The binder, a nanobody, covers a mostly helical patch towards the end of the target chain, where greasy side chains sit among positively charged ones. The target is ImmA, a zinc-dependent peptidase of the M78 family from Micrococcales, and the sequence used may be only one domain of it. All the structures and binding effects described here are a prediction model's output; none was measured in a laboratory.

Target sequence: MHSKENPQPTRTLSLASTSLTLPRGRAYDPFEHADALGIPVYVRRLRTANGRYFREYGEILLSDRLRARDLRLTLSHELGHAELLHPDDRPKHEKQADQFAAQNLICPDELADLYGWCRDERRIVAELGVTTTLFRSFILSRAA

Starting nanobody: EVQLVESGGGLVQAGGSLRLSCVASGISIDIFAIAWYRQPPGNERDWVATIFGDETEYADSVKGRFTVSRDNAKNTLYLQMNSLEPEDTATYYCWDVILQIWGQGTLVTVSS

In silico complex, binder last:
């Protein structure tokens, strides 16, 4: 018995849905975000990276080695490159992509609630499902 | 109850120095991020600096003149302000980035 799996975007873009209001924090789904932006995401064998944004083709590749959490974090980072139209991965662009990911992956209200019972940074990072780098990127961006 | 209390404000001549304190209670200042803001007379609050762990960030207008430090034993954050200018005149606040709690503020006046 043969199962047919076609690599096809199922997204249908409507001009009436031009405003993207996506949830932040635990409810944030970067795959839904990529779909809303019309950015194809493929899971492929990558030898040297967890993910890559290919500006020339407008697409994102993610490593097939990644588990669910790292897929979520990596895609969120690569969406930062896509949204900011980064031509390369120089340190400035990597910092901006991390700030983009952190702003979506972390909700201020969820963090404040967590702080009410947990004051350990490592546990906070684990509960948020992010890395220390992303957490610190969120905190050290001006929160005003 | 969590509180932040600023102190150390006052009148200082241009070119002078001043050290502000932010004493925290109800939280441990060494594990979370605190920011300094300032509100010039008749204006909105402007970000000054943020400290989180060993990392700090400063507004461009104060880089090289202002330094944030902390004393964990006293649960106190400091803002060392050097080479003060009349434009630095403001009420200075500390703010807990995570809990979003403000202190009451301390007034700094820099005279010409």
């Amino acid at each position: 018995m043969h199962s047919k799996e076609n690599p096809q975007p199922t997204r249908t873009l409507s001009l009436a849905s031009t405003s993207l209001t996506l949830p932040r924090g635990r409810a944030y789904d970067p795959f839904e975000h990529a779909d809303a932006l019309g950015i194809p995401v493929y899971v492929r064998r990558l030898r040297t990276a967890n993910g890559r944004y290919f500006r020339e083709y407008g697409e994102i590749l993610l490593s097939d080695r990644l588990r669910a959490r790292d897929l979520r974090l990596t895609l969120s980072h690569e969406l930062g490159h896509a949204e900011l139209l980064h031509p390369d991965d120089r340190p400035k662009h990597e910092k901006q992509a991390d700030q983009f990911a952190a702003q979506n992956l972390i909700c201020p209200d969820e963090l404040a609630d967590l702080y009410g019972w947990c004051r350990d940074e490592r546990r906070i990072v684990a509960e948020l499902g992010v890395t220390t780098t992303l957490f610190r990127s969120f905190i050290l961006s001006r929160a005003a | 109850e969590v509180q932040l209390v600023e102190s150390g404000g006052g009148l200082v001549q241009a070119g002078g120095s001043l050290r502000l304190s932010c004493v925290a209670s109800g939280i441990s200042i060494d594990i979370f991020a605190i920011a300094w803001y300032r509100q010039p007379p008749g204006n909105e609050r402007d970000w000054v600096a943020t400290i989180f762990g060993d990392e700090t960030e400063y507004a461009d207008s104060v880089k090289g003149r202002f330094t944030v430090s902390r004393d964990n034993a006293k649960n106190t954050l400091y803002l060392q302000m050097n080479s003060l200018e009349p434009e630095d005149t403001a009420t200075y606040y500390c703010w807990d980035v995570i809990l979003q709690i403000w202190g009451q503020g301390t007034l700094v006046t820099v005279s010409s």

Numbers count along each chain as shown, so they may differ from standard antibody numbering. On the target, L111, Y115, F135, I139 and L140 supply the greasy surface, and R119, R136 and R142 the positive charge. The starting nanobody meets them with I31 and F32 in CDR1, W47 in the framework, F52 and E55 in CDR2, and V97 and I98 in CDR3. This is the first baseline.

## Design 1: S28F and E55R

This design changed S to F at position 28 in CDR1 and E to R at position 55 in CDR2. S28 had no lasting contact with the target, while E55 formed a salt bridge with the target's R136 and lay against L140. The pair was much less likely to bind, by the model, and the baseline stayed. No trustworthy binding arrangement emerged for either new residue. One likely factor is that R55 would bring positive charge towards R136, which is also positive.

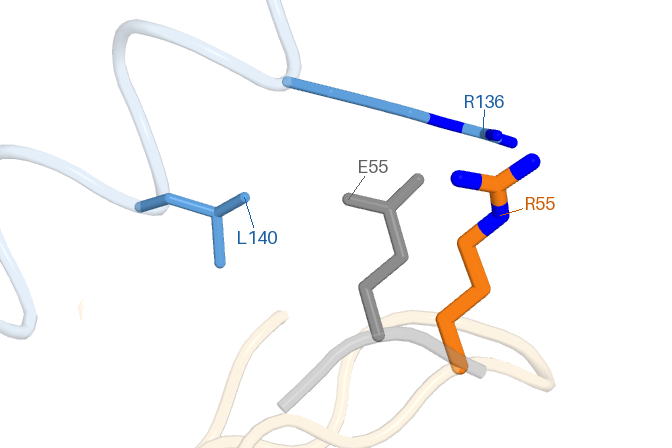
Close-up of E55R, with the old side chain in gray, the new one in orange and the target's R136 and L140 in blue. In every panel, a dashed line is a polar contact in that particular model; the text follows the consensus of the predictions, so the two can differ.

## Design 2: I31P

The single edit here was I to P at position 31 in CDR1, where I31 had lain against the target's R119. No real change in affinity was predicted, so the baseline was kept. P31 made no lasting contact with the target, which suggests that the greasy touch on R119 had been worth little.

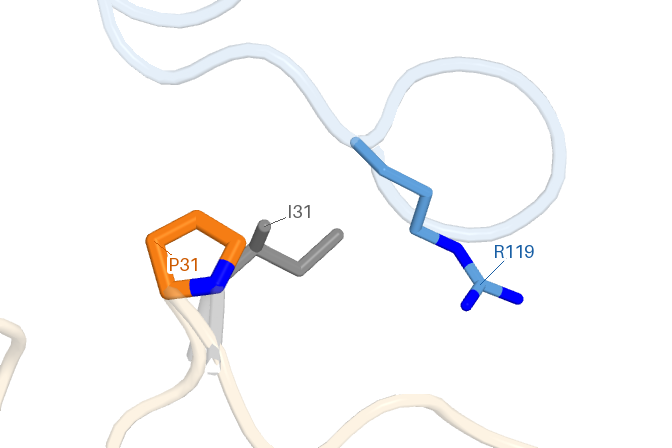
Close-up of I31P near the target's R119, with the old binder laid onto the new pose.

## Design 3: I31D and D96V

Position 31 changed again, this time from I to D, together with D to V at position 96 in CDR3. I31 leaned on the target's R119; D96 had no lasting contact. The design underperformed the baseline in silico and was dropped. D31 gained a backbone hydrogen bond to Y115, T50 reached L140, and E57 formed a salt bridge with K95, while F52 lost F135. V96 still touched nothing for long. On balance, the contacts do not explain the predicted loss.

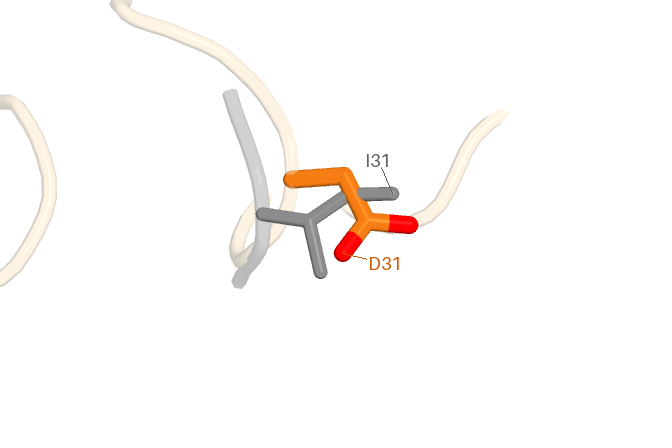
Close-up of I31D, with the old binder laid onto the new pose and no target residue close enough to be drawn.

## Design 4: F32L and V97R

Here F became L at position 32 in CDR1, and V became R at position 97 in CDR3. F32 had rested on the target's Y115 and R119, and V97 on I139. The model expected about the same affinity as before, and the baseline stood. L32 lost its contacts, while R97 kept I139, reached F138 and hydrogen-bonded to that residue's backbone. I31 also met Y115, and E57 paired with K95. Gains and losses may simply have cancelled out.

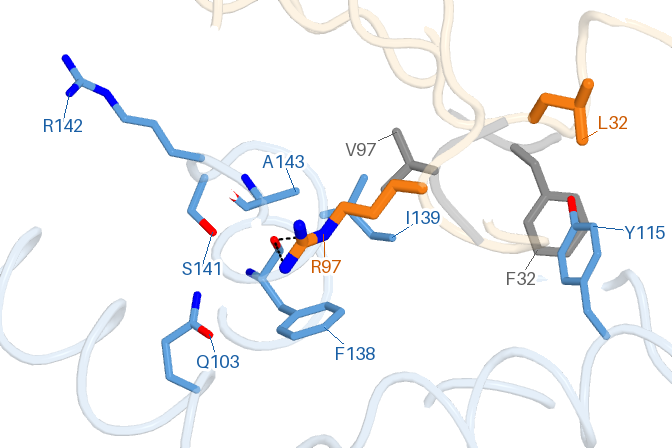
Close-up of V97R and F32L, with the target's Y115, F138, I139 and R142 among the residues drawn.

## Design 5: T50Y

T to Y at position 50 in CDR2 was the only edit. T50 had just grazed the target's I139 and L140. Predicted binding was level with the baseline, which was not replaced. Y50 hydrogen-bonded to E121 and lay against E121, R136 and I139, but the whole binder shifted and F32 lost R119. The new contacts were probably offset by that rearrangement.

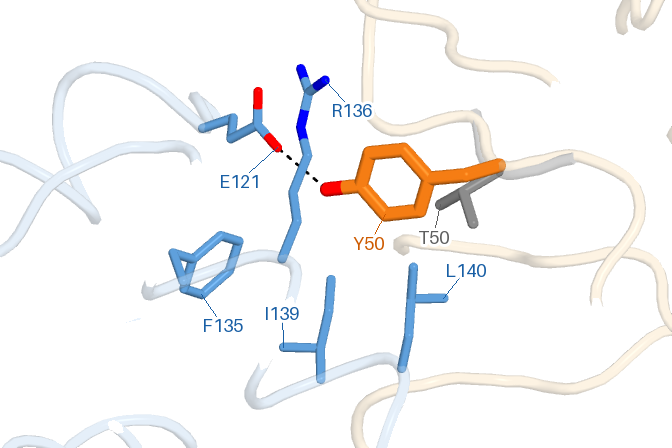
Close-up of T50Y near the target's E121, R136 and I139, with the old binder laid onto the new pose.

## Design 6: I31P, F32I and Q100E

Three edits came together: I to P at position 31, F to I at position 32, and Q to E at position 100 in CDR3. I31 rested on the target's R119, F32 on Y115 and R119, and Q100 only skimmed P108 and D109. This design outperformed the baseline in silico and took its place. E100 now formed a salt bridge with R142, and V97 a backbone hydrogen bond to the same residue. I32 kept both of the old contacts and added a backbone hydrogen bond to Y115. Pairing an acid with R142 is a plausible source of the gain, though the trio cannot be separated.

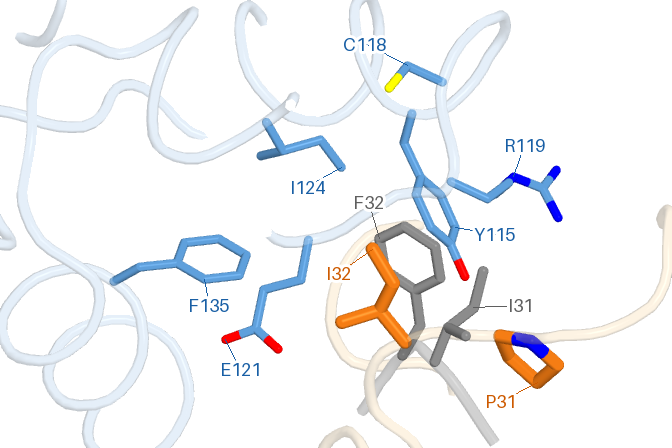
Close-up of F32I and I31P, with the target's Y115, R119, E121 and F135 among the residues drawn.

## Design 7: D30N

On the new baseline, D became N at position 30 in CDR1, removing a negative charge. D30 had made only marginal contact with the target's Y115 and R119. The edit was predicted to boost binding, and N30 was carried forward. Its one contact was a faint touch on Y115, so the contacts do not account for the improvement.

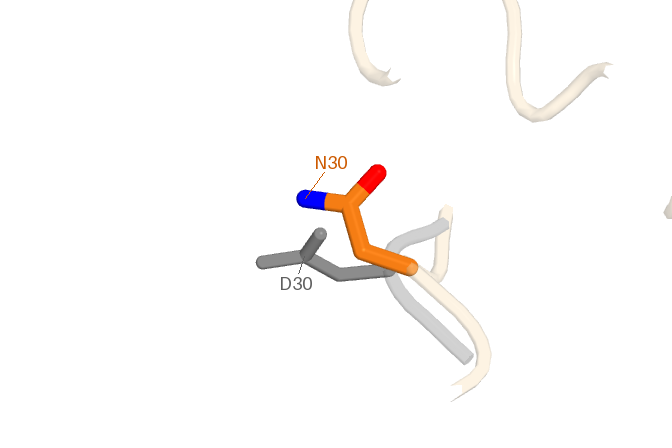
Close-up of D30N, with no target residue close enough to be drawn.

## Design 8: A35Y, L99D and E100S

The edits were A to Y at position 35 in CDR1, L to D at position 99 in CDR3, and E to S at position 100. A35 brushed the target's A143, L99 rested on Y115, and E100 held its salt bridge with R142. A large predicted loss followed, and the baseline stayed. The model found no binding arrangement it could trust. Serine carries no charge to pair with R142, which may be part of the reason.

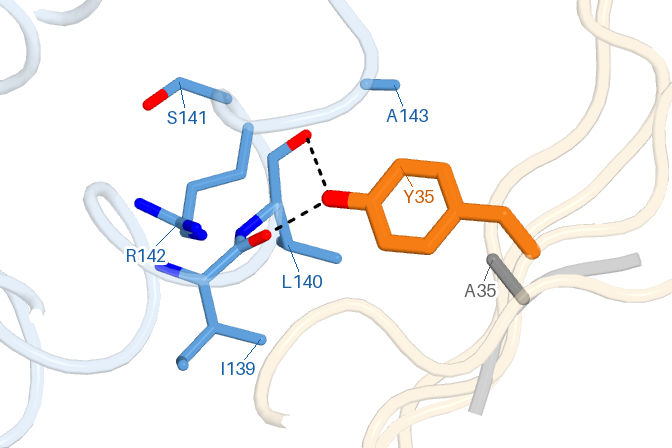
Close-up of A35Y, with the target's I139, L140, R142 and A143 among the residues drawn.

## Design 9: D96L

A single edit took D to L at position 96, where D96 had lightly touched the target's Y115. It was expected to reduce affinity sharply and was not kept. L96 lost that touch, I32 came away from Y115, and F52 from E121. E55 reached L140 and E57 paired with K95, but E100 ended up near D109, a clash of like charges that may have contributed.

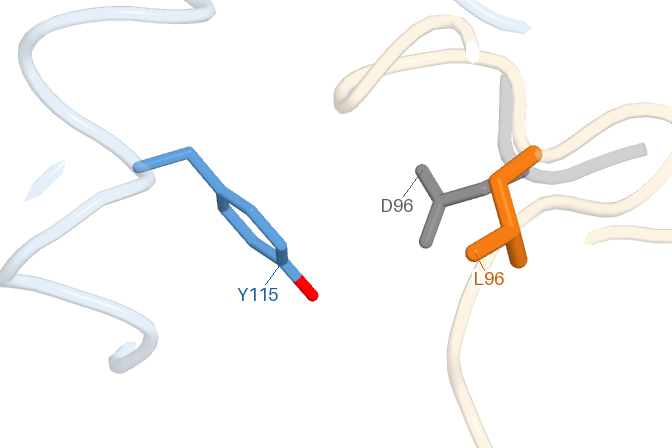
Close-up of D96L near the target's Y115.

## Design 10: P31A, L99K and E100K

This design combined P to A at position 31, L to K at position 99, and E to K at position 100. P31 grazed the target's Y115, L99 lay against Y115, and E100 was paired with R142. It was far less likely to bind, by the model, so the baseline held. K100 now faced R142, positive against positive, and repulsion there is a likely cause. K99 made only slight contacts, and I32 lost Y115, despite a new salt bridge between D54 and R136.

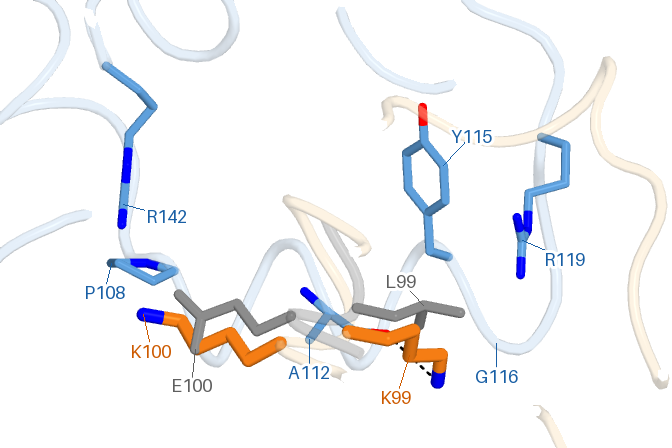
Close-up of L99K and E100K, with the target's Y115, R119 and R142 among the residues drawn.

## Design 11: I29V, P31D and F52L

I became V at position 29 in CDR1, P became D at position 31, and F became L at position 52 in CDR2. I29 rested on the target's R119, P31 skimmed Y115, and F52 spanned E121, F135, R136 and I139. Together the edits were predicted to diminish binding, and the baseline remained. V29 lost its contact and L52 kept only R136 and I139. D31 gained R119 and a backbone hydrogen bond to Y115. The contacts give no clear culprit.

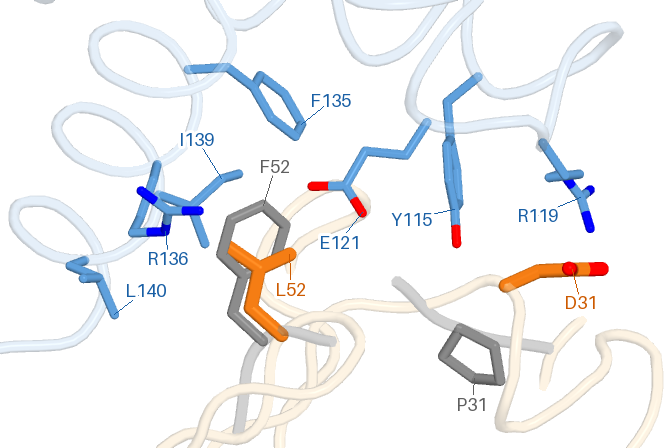
Close-up of F52L and P31D, with the target's Y115, R119, F135, R136 and I139 among the residues drawn.

## Design 12: N30D, V97D and E100Q

N went back to D at position 30, V became D at position 97, and E became Q at position 100. N30 barely met the target's Y115, V97 touched I139 and R142, and E100 was paired with R142. The model gave a large predicted loss, leaving the baseline in place. D97 took over a salt bridge with R142, while Q100 hardly reached it. Y37 and W47 also lost contacts at A143 and A144. Moving the acid from 100 to 97 apparently did not compensate.

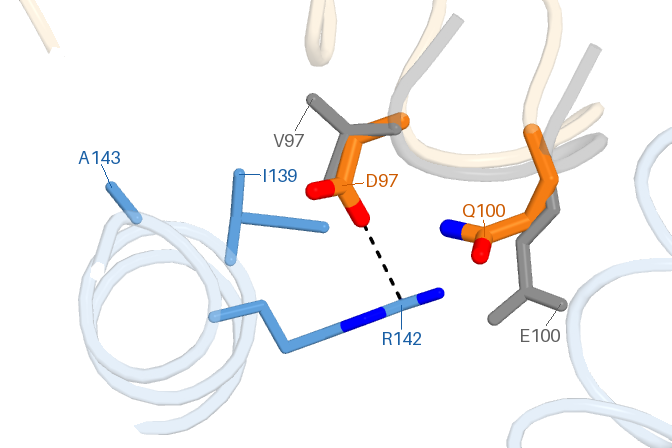
Close-up of V97D and E100Q near the target's I139, R142 and A143.

## Design 13: E55Y, V97Y and I98L

The edits were E to Y at position 55, V to Y at position 97, and I to L at position 98 in CDR3. E55 had its salt bridge with the target's R136, V97 met I139 and R142, and I98 sat against L111, Y115 and I139. This design underperformed in silico, and the baseline was unchanged. Y55 touched L140 but could not replace the charge pairing with R136, a probable cost. L98 lost L111, while Y97 added L140.

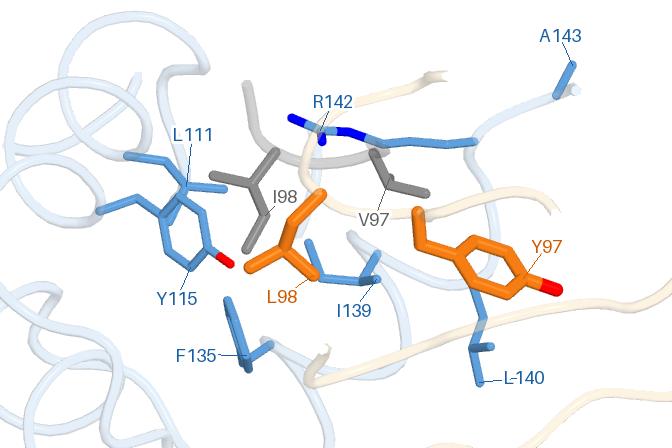
Close-up of I98L and V97Y, with the target's L111, Y115, I139 and R142 among the residues drawn.

## Design 14: P31M and I98T

P became M at position 31, and I became T at position 98. P31 only skimmed the target's Y115, whereas I98 sat among L111, Y115 and I139. Affinity was expected to fall steeply, and the edits were discarded. No dependable arrangement was predicted. Threonine is smaller and more polar than isoleucine, so it probably suits that greasy spot less well.

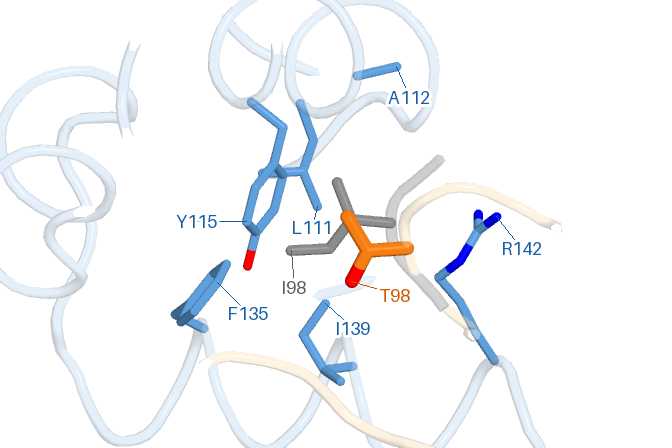
Close-up of I98T, with the target's L111, Y115 and I139 among the residues drawn.

## Design 15: F52D, D96E and E100V

F became D at position 52, D became E at position 96, and E became V at position 100. F52 covered the target's E121, F135, R136 and I139, D96 brushed Y115, and E100 was paired with R142. A severe predicted loss kept the baseline where it was. Again the model settled on no reliable arrangement. Valine cannot form the salt bridge with R142, one likely contributor among three edits.

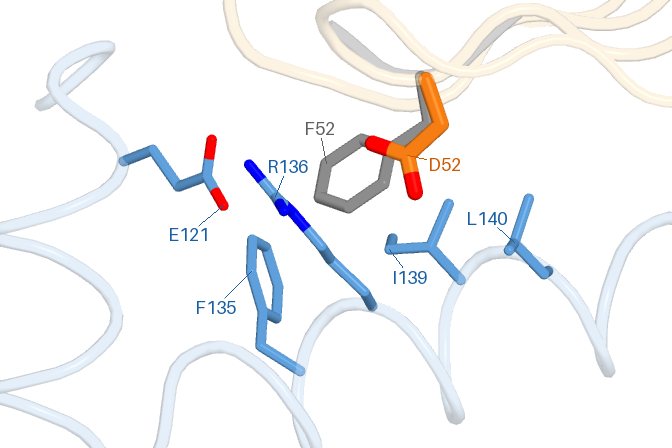
Close-up of F52D near the target's E121, F135, R136 and I139, with the variant laid onto the earlier design's pose.

## Design 16: I32A, F52I and L99I

I became A at position 32, F became I at position 52, and L became I at position 99. I32 touched the target's Y115, R119 and E121, F52 reached F135, R136 and I139 as well as E121, and L99 lay on Y115. The result was a predicted loss, and the baseline stayed. A32 made no lasting contact, which probably hurt. I52 swapped E121 for L140, and I99 kept Y115.

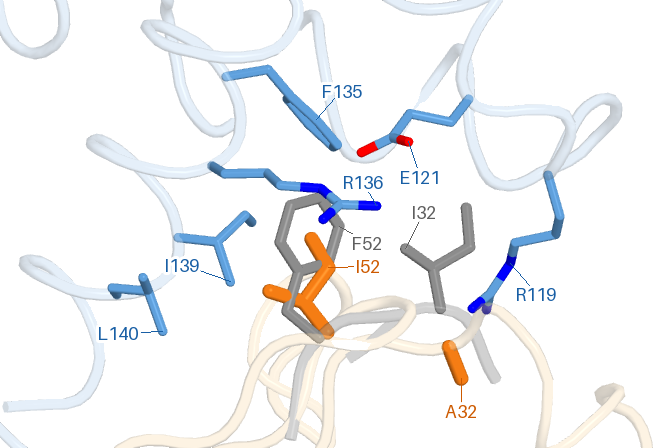
Close-up of F52I and I32A, with the target's R119, F135, R136 and I139 among the residues drawn and the old binder laid onto the new pose.

## Design 17: S28N and F52V

S became N at position 28, and F became V at position 52. S28 had no lasting contact, while F52 touched the target's E121, F135, R136 and I139. The pair was more likely to bind, by the model, and became the baseline. V52 gave up E121 and F135 but gained L140. I32 now reached F135, A33 reached I139, and T50 reached L140. The smaller side chain may have let its neighbors in closer, though N28, still without contact, cannot be ruled out as a contributor.

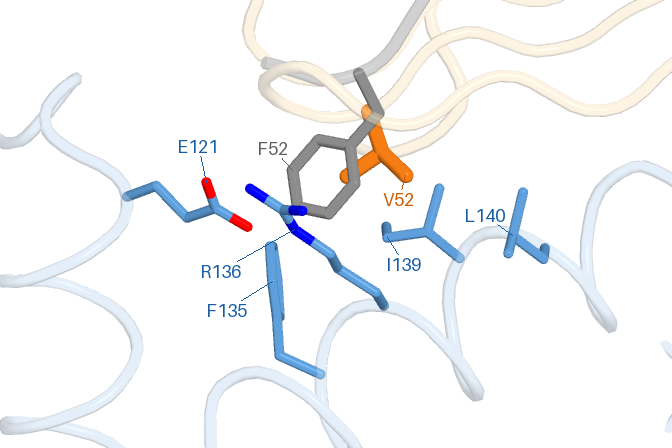
Close-up of F52V near the target's F135, R136, I139 and L140.

## The best design

This last baseline is the overall best, with a large predicted gain over the start. It carries S28N, D30N, I31P, F32I, F52V and Q100E.

Final nanobody: EVQLVESGGGLVQAGGSLRLSCVASGININPIAIAWYRQPPGNERDWVATIVGDETEYADSVKGRFTVSRDNAKNTLYLQMNSLEPEDTATYYCWDVILEIWGQGTLVTVSS

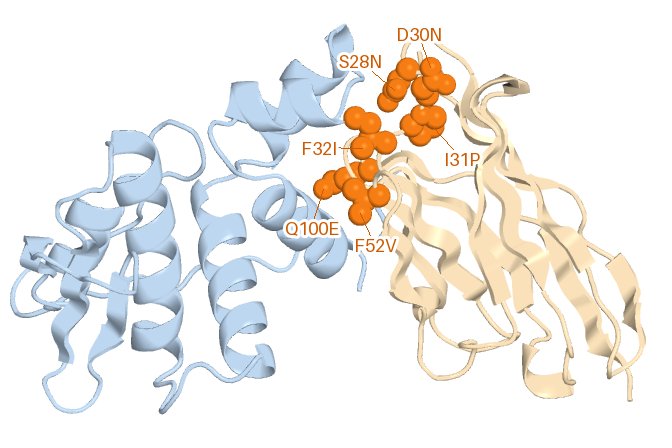
The whole final complex, with the target in pale blue, the binder in pale orange and the side chains that differ from the start as orange spheres.

## What this target wants from a binder

The predictions favor acids facing the target's arginines. E100 pairs with R142, and every replacement tried there (S, K, Q or V) came with a large predicted loss, though always alongside other edits. E55 pairs with R136, and R or Y in its place also appeared only in weaker designs.

Between those charges, the predictions favor greasy side chains. I98 fills the spot formed by L111, Y115 and I139, and L99 covers Y115. Position 32 seems to suit isoleucine, which holds Y115. At position 52, valine did best, but leucine and isoleucine were tested only in mixed company. V97 serves well beside I139 and R142; arginine there was tolerated in an earlier baseline.

Quiet positions still matter. D96 makes little contact, yet changing it to leucine alone was predicted to be very costly. N30 alone brought a gain that contacts do not explain. At position 31, proline was neutral by itself, and aspartate appeared only in weaker designs.

What to avoid, then, is positive charge near R136 or R142, polar replacements at position 98, and any assumption that a residue with few contacts is free to change.